Editing a nanobody against a WxcM-like domain

The starting design is a nanobody that lies across beta strands of a WxcM-like domain-containing protein from Desulfovibrio sp. X2, using its three binding loops (CDRs) and part of its framework. Every structure and outcome here is computed, and none rests on measurement.

Target sequence: MHPKLTIVNLPVTGEFRPTKRAADDRGELHLIEDGASFGHLACFTLRPGPGRFRGGHSHRVRSEHLYVVSGSFEIECADLDTGERFALRLAPGDKAVIRPGLAHRLRALGEAGAGEATAVEYYEGAYDRDDDIPYAFDG

Starting nanobody: QVQLVESGGGLVQAGGSLRLSCAASGFTFSKRVMYWYRQAPGKEREWVAAIDGFRFSAEYADSVKGRFTISRDNAKNTVYLQMNSLKPEDTAVYYCYVYVGGDYWGQGTQVTVSA

The predicted pose of the binder on its target:
């Protein structure tokens, strides 16, 4: 894994746990975060297909927390310190921490016209425009 | 230069199996998500499967889930598609794809599934 990117998949389990997933005939329960304070929380969707991205930035000081609710994403990354470029899949139940200095951009996996992928993002601390540094992945 | 070369296509009866290969070069294979797409006659190219190089995390189109398996060998710079329980509607040209500062496609390999 990369030093600026941590991914943990939340287990689907009946065990009592502060973070987990549960599924039954009623649907799903996602216990994403326990005990942490955060000042900015968003939920977004993304449709597969050309030219559809979320992100395209890095953060100067905050870590971005990202949780995949449903569907899948490709996350493309660029390490601003080392120049390393890479991409990987984020699956349902993946809880990612994207640390400062890792530029990232998301696209949804799937057929064009298929259903949307859904994720939750959050930060410790309030929204700060100056912490969001645009990065041009396509030049 | 990025190059993707597919192989392993052919004619097979319904219910049969084929394994496709895609040899890749010109980029750091282990650090990119690899994809299979297909295009049936008269239809638009559609996504089939994807796999990353870090956790080998795979995703599939609903129409092939449970029948197809994408895999990769990072030492050989090769991605595979194992296709089982083939149906006539799987007939298509199958393409390997990667995004590395741009869209790159292989030449395609024909898969034909007879009834």
């Amino acid at each position: 894994m990369h030093p600026k990117l941590t991914i943990v998949n939340l287990p689907v389990t009946g065990e009592f746990r502060p973070t987990k997933r549960a599924a039954d005939d009623r649907g799903e329960l996602h216990l994403i975060e326990d005990g942490a304070s955060f000042g900015h929380l968003a939920c977004f969707t993304l449709r597969p297909g050309p030219g559809r991205f979320r992100g395209g930035h890095s953060h100067r000081v905050r870590s971005e927390h990202l949780y995949v609710v449903s569907g899948s994403f490709e996350i493309e990354c660029a390490d601003l310190d080392t120049g390393e470029r890479f991409a990987l899949r984020l699956a349902p139940g993946d809880k990612a921490v994207i640390r400062p200095g890792l530029a990232h951009r998301l696209r949804a996996l799937g057929e064009a016209g298929a259903g949307e992928a859904t994720a939750v993002e959050y930060y410790e601390g309030a929204y700060d425009r100056d912490d969001d540094i645009p990065y041009a992945f396509d030049g | 230069q990025v190059q993707l070369v597919e192989s392993g296509g052919g004619l097979v009866q319904a219910g049969g199996s084929l394994r496709l290969s895609c040899a890749a070069s010109g980029f750091t294979f282990s650090k990119r998500v690899m994809y299979w797409y297909r295009q049936a006659p008269g239809k638009e190219r559609e996504w089939v499967a994807a796999i990353d190089g870090f956790r080998f995390s795979a995703e599939y189109a609903d129409s092939v889930k449970g029948r197809f398996t994408i895999s990769r060998d990072n030492a050989k710079n090769t991605v595979y598609l194992q296709m089982n329980s083939l149906k006539p509607e799987d007939t298509a040209v199958y393409y390997c794809y990667v995004y590395v500062g741009g869209d790159y496609w292989g030449q395609g390999t024909q898969v034909t599934v007879s009834a």

In the binder's CDR1, K31 and R32 form salt bridges with target E84 and E76, V33 rests against target E74, A87 and L88, and Y35 hydrogen-bonds to E74. CDR2 gathers around target R89, while its F54 covers target F86 and L88. In CDR3, Y97 and Y99 hydrogen-bond to target R107 and D138, respectively. Each design below edits the binder in the baseline, meaning the best design so far.

Q: What happens with A50L and F54G, both in CDR2?

A: The pair is predicted to be severely damaging, and no reliable pose emerges. Glycine removes the ring that covers target F86 and L88, while leucine adds bulk where alanine only grazes target L109. Lost packing or crowding could be responsible.

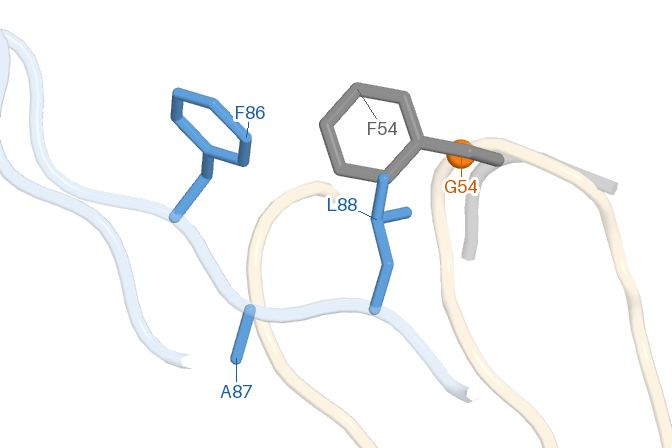
F54G beside target F86, A87 and L88, with the old side chain gray, the new orange and target residues blue. Only one of the repeated predictions is pictured each time, with dashes for its possible hydrogen bonds; the text goes by what most predictions agree on, which may be fewer bonds.

Q: How do K31R in CDR1 and E59Q in CDR2 fare?

A: They come out far behind in the prediction, with no dependable placement. Arginine keeps the charge that pairs with target E84, but glutamine cannot keep the salt bridge to target R89. That loss is a plausible cause, though neither edit is tested alone.

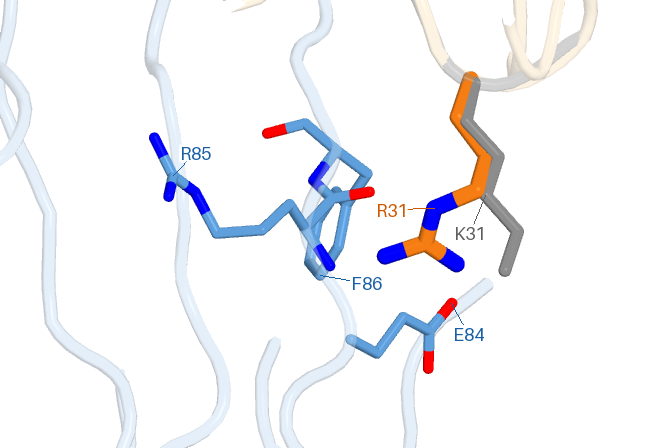
K31R overlaid on the earlier pose, near target E84, R85 and F86.

Q: What about A50G with F54L in CDR2?

A: This design is expected to reduce affinity. Leucine still meets target F86 and L88, while glycine gives up alanine's faint touch on target L109. The contacts change too little to explain the decline.

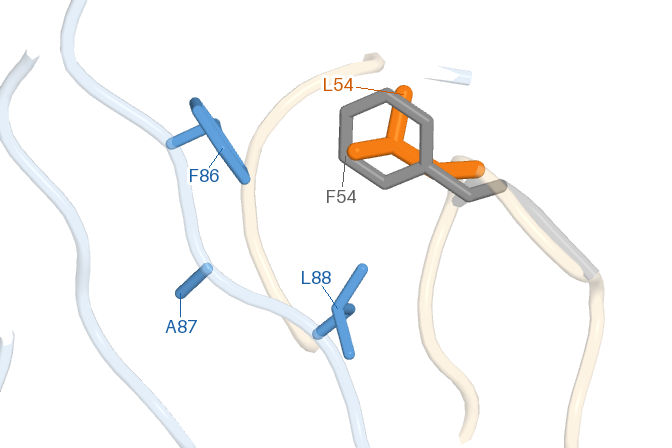
F54L with target F86, A87 and L88.

Q: Suppose CDR1 takes R32I and Y35R?

A: Binding is predicted to diminish sharply, and the pose becomes uncertain. Isoleucine cannot form the salt bridge to target E76, and arginine replaces a tyrosine that meets target E74 and L109. The new positive charge may also sit poorly near target R107.

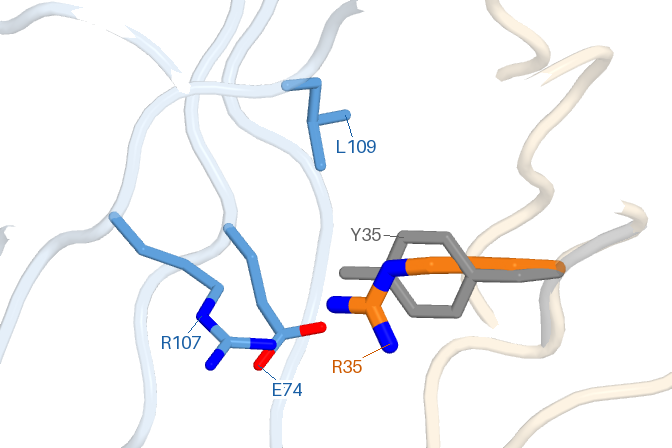
Y35R overlaid on the earlier pose, near target E74, R107 and L109.

Q: What do neighbouring tryptophans, R32W and V33W, do in CDR1?

A: They are predicted to be very damaging, leaving no convincing pose. The charge facing target E76 disappears, and a large ring may not fit where valine nestles against target E74, A87 and L88.

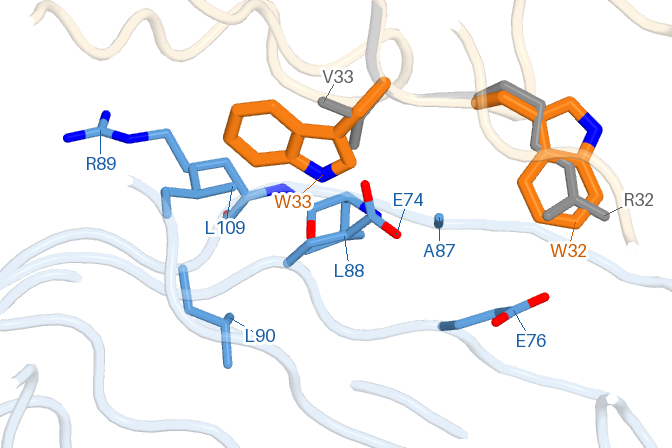
R32W and V33W overlaid on the earlier pose, near target E74, E76 and L88.

Q: How does V33W in CDR1 combine with D52P and F54L in CDR2?

A: The combination falls far behind in the prediction and cannot be placed reliably. Proline removes the aspartate that hydrogen-bonds to the backbone of target R89 and may distort the loop. Crowding by tryptophan is again possible.

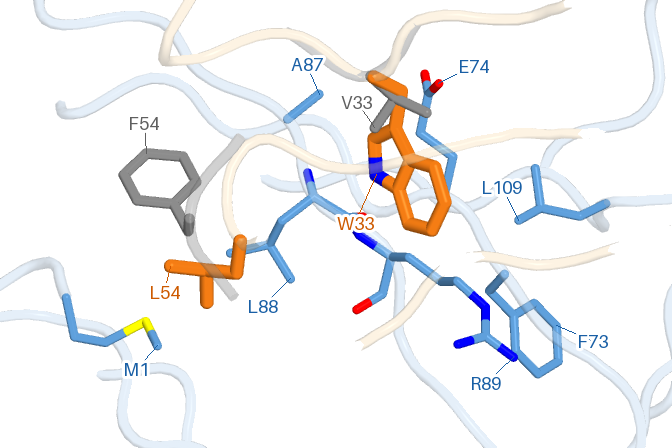
V33W and F54L overlaid on the earlier pose, near target M1, E74 and L88.

Q: What follows from D52N in CDR2 and Y99N in CDR3?

A: They are expected to reduce affinity greatly, with no trustworthy pose. D52N removes a negative charge beside target R89. At binder position 99, asparagine may be too short to reach target E76 and D138 as tyrosine does.

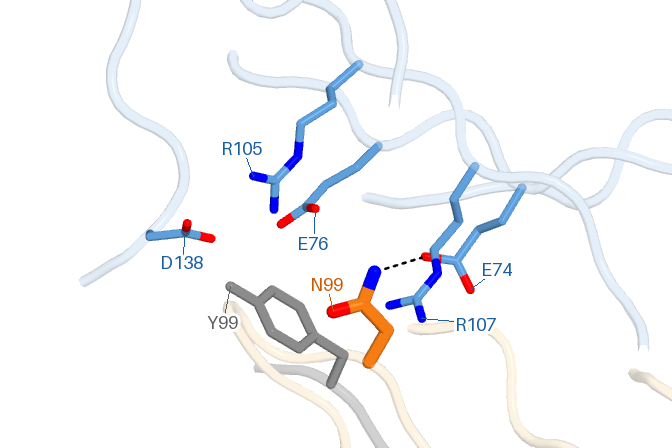
Y99N with target E76, R105, R107 and D138.

Q: And S57N in CDR2 with Y99F in CDR3?

A: The prediction puts this design far behind, without a settled pose. Phenylalanine lacks tyrosine's hydroxyl for bonding to target D138, and asparagine may disturb serine's hydrogen bond to target R89. Either could matter.

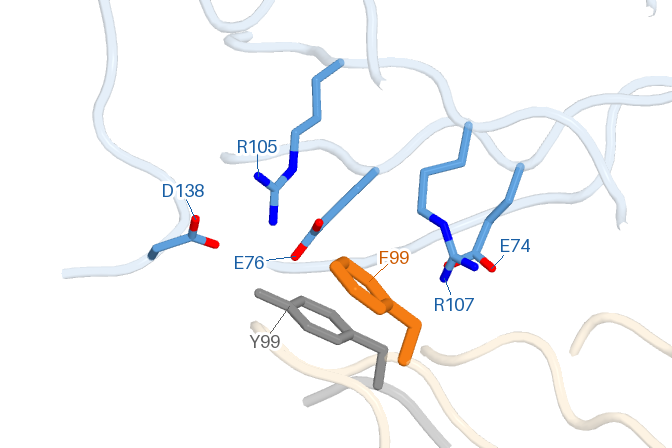
Y99F with target E76, R105, R107 and D138.

Q: What does Y99R do alone in CDR3?

A: It is predicted to be advantageous, and it enters the baseline. Where tyrosine leans on target E76 and hydrogen-bonds to D138, arginine forms salt bridges with both and lies against target F53. Binder R32 also gains contact with target R85. Pairing with the acids seems to outweigh the nearby positive charges of target R105 and R107.

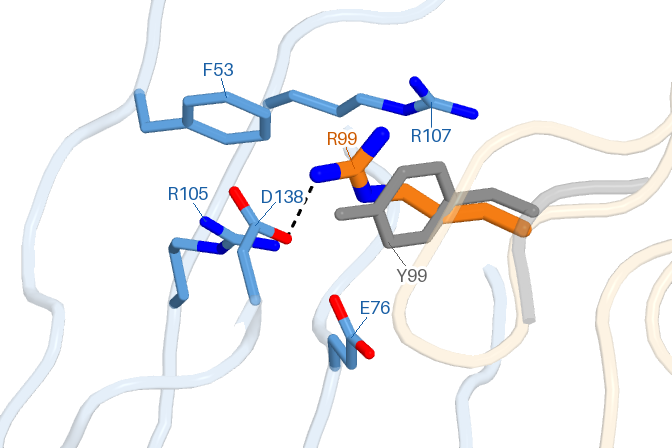
Y99R with target F53, E76, R105, R107 and D138.

Q: How does CDR2 respond to D52W and E59W?

A: These edits are predicted to diminish binding drastically, and no clear pose remains. Both original acids engage target R89, and binder E59 also hydrogen-bonds to target S72. Bulky neutral rings probably disrupt this polar network.

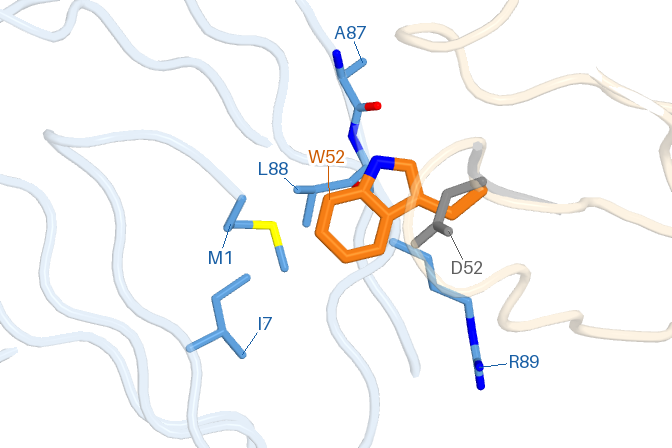
D52W overlaid on the earlier pose, near target M1, L88 and R89.

Q: What if G101R adds a side chain to CDR3?

A: The edit is predicted to be tolerated, with essentially no change, and is not kept. Glycine only skims target E76, R85, F137 and D138. Arginine lies against R85, where added packing and charge repulsion may cancel.

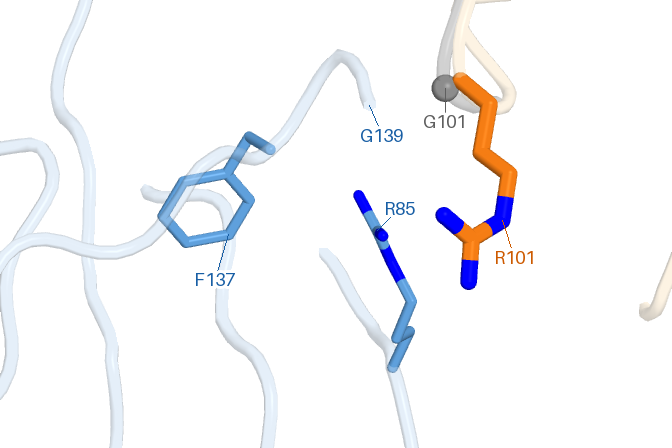
G101R with target R85, F137 and G139.

Q: What is the effect of V33L in CDR1?

A: It comes out about level in the prediction, so the baseline stands. Leucine keeps valine's contacts with target E74, A87 and L88 and also reaches L109. There appears to be room for a slightly larger aliphatic group, but little reward for it alone.

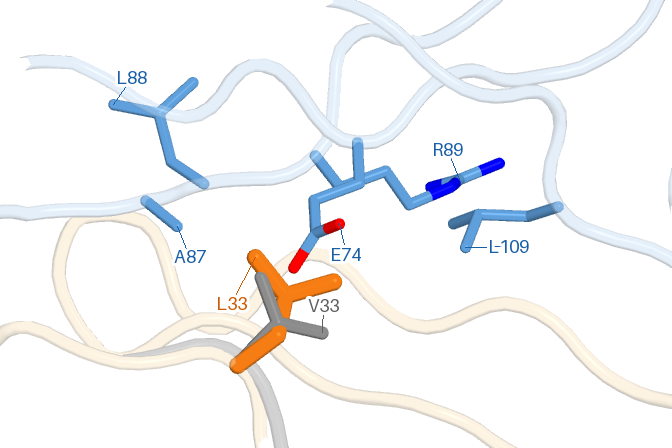
V33L with target E74, A87, L88 and L109.

Q: Suppose K31L and V33L in CDR1 come together with G101R in CDR3?

A: The set is expected to enhance affinity, and all three edits join Y99R in the baseline. Binder L31 loses lysine's salt bridge to target E84 but keeps the packing against E84 and F86 and the backbone hydrogen bond with A87. Binder L33 trades target A87 for R89, and R101 meets target R85. Elsewhere, binder Y97 loses its hydrogen bond to target R107, and binder D52 its packing against R89.

Since V33L and G101R each change little alone, the gain may come from K31L, whose hydrophobic side chain suits F86, or from the combination. The contacts do not settle it.

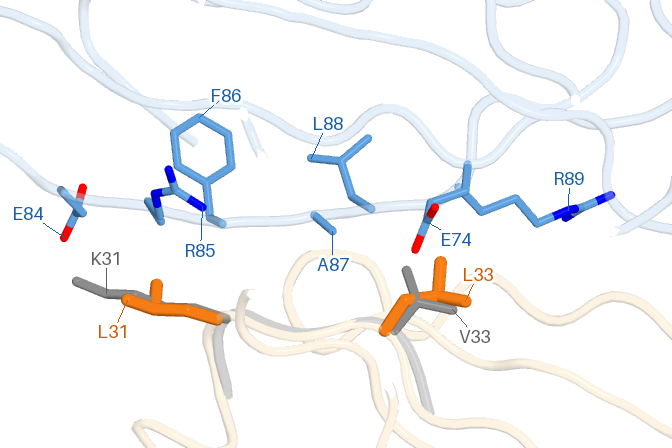
K31L and V33L with target E74, E84, F86, L88 and R89.

Q: Where do S57T in CDR2 and Y97D in CDR3 leave the design?

A: It comes out behind in the prediction. Threonine preserves serine's hydrogen bond and packing with target R89, whereas aspartate finds no lasting partner in place of tyrosine's slight touch on target R107. Binder D52 and E59 gain packing on target R89 and L109, respectively, so the contacts offer no clear explanation.

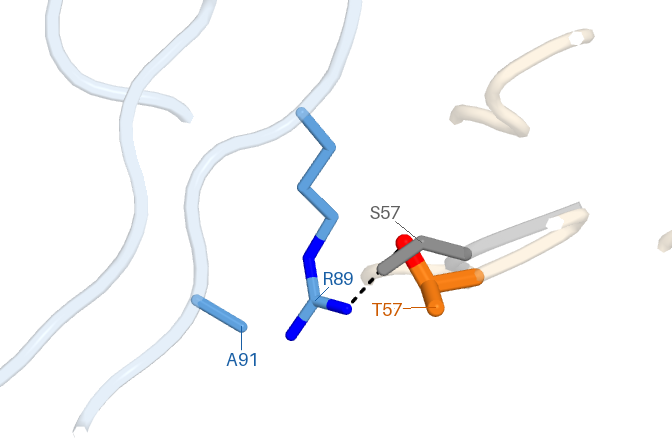
S57T with target R89 and A91.

Q: What comes of Y35D in CDR1 with F54L in CDR2?

A: Together they are predicted to boost binding, and both pass into the baseline. Tyrosine's hydrogen bonds to target E74 and R107 and its contact with L109 give way to a salt bridge with R107. Binder W47 and A50 now rest on L109, and binder D62 no longer sits near the like-charged target E111. Leucine keeps target F86 but loses M1 and L88. The new charge pair is a plausible source of the gain, although Y35D is never tested alone.

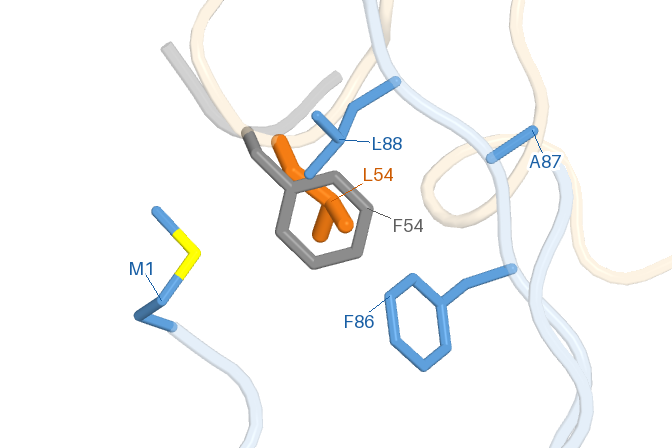
F54L with target M1, F86, A87 and L88.

Q: How do D52N and L54S play out in CDR2?

A: They are predicted to be highly damaging, with no credible pose. Serine gives up the hydrophobic side chain facing target F86, and asparagine removes the charge beside target R89. Their separate effects are unknown.

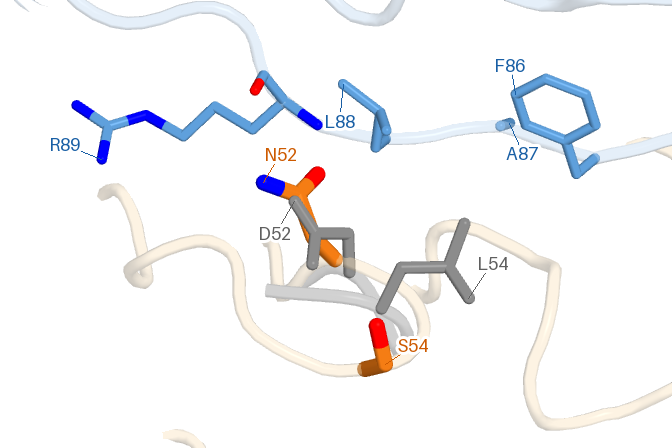
D52N and L54S overlaid on the earlier pose, near target F86, L88 and R89.

Q: What about S57V by itself in CDR2?

A: Expected affinity is greatly reduced. Valine still touches target R89 but has no hydroxyl to hydrogen-bond with it. A salt bridge gained between binder R32 and target E76, and contact between binder L54 and target L88, do not compensate. This suggests that the hydroxyl matters, and valine's branched shape, shared with threonine, may also cost something.

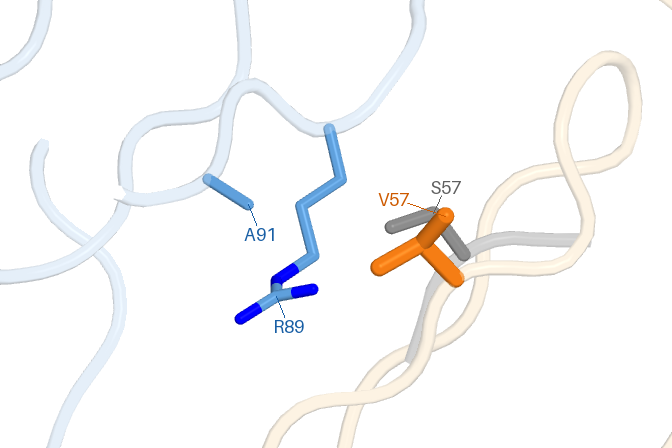
S57V with target R89 and A91.

Q: What does R101K do in CDR3?

A: It is predicted to be tolerated, with no clear difference, and the baseline keeps arginine. Lysine lies against target R85 with the same like-charge pairing, which probably makes the two interchangeable here.

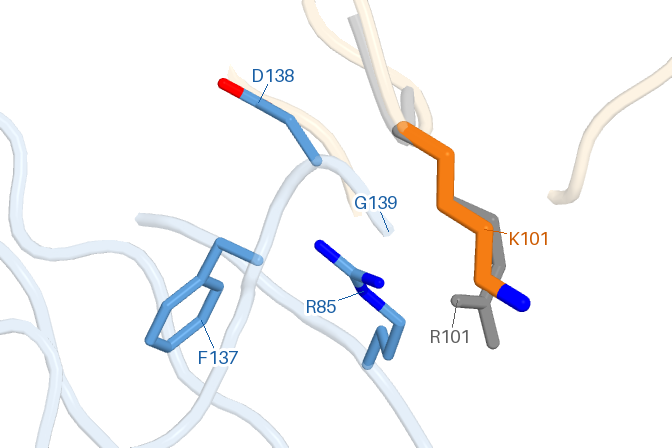
R101K with target R85, F137, D138 and G139.

The best design overall carries K31L, V33L, Y35D, F54L, Y99R and G101R. It comes out far ahead of the start in the prediction, with a confidently modelled interface.

Final nanobody: QVQLVESGGGLVQAGGSLRLSCAASGFTFSLRLMDWYRQAPGKEREWVAAIDGLRFSAEYADSVKGRFTISRDNAKNTVYLQMNSLKPEDTAVYYCYVRVRGDYWGQGTQVTVSA

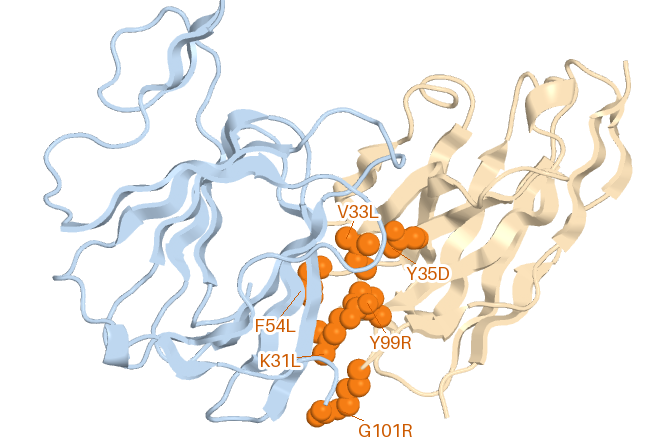
The final complex, with the target pale blue, the binder pale orange and side chains that differ from the start as orange spheres.

What does this target want from a binder? The predictions favor a polar CDR2 around target R89: binder D52 and R55 bonding to its backbone, a small hydroxyl at S57, and an acid at E59. Binder R55 also pairs with target D94. They favor matched charges elsewhere too, with arginine at binder position 99 between target E76 and D138 and, less certainly, aspartate at position 35 facing target R107.

Along target F86 and L88, they favor medium hydrophobic side chains, with leucine at binder positions 31, 33 and 54, though these gains appear only in combinations. Position 101 is permissive. The clearest thing to avoid is valine at position 57. Designs with several edits also caution against removing the acids at 52 and 59, replacing R32 with a hydrophobic residue, putting tryptophan at 33 or arginine at 35, and shrinking 54 to glycine or serine.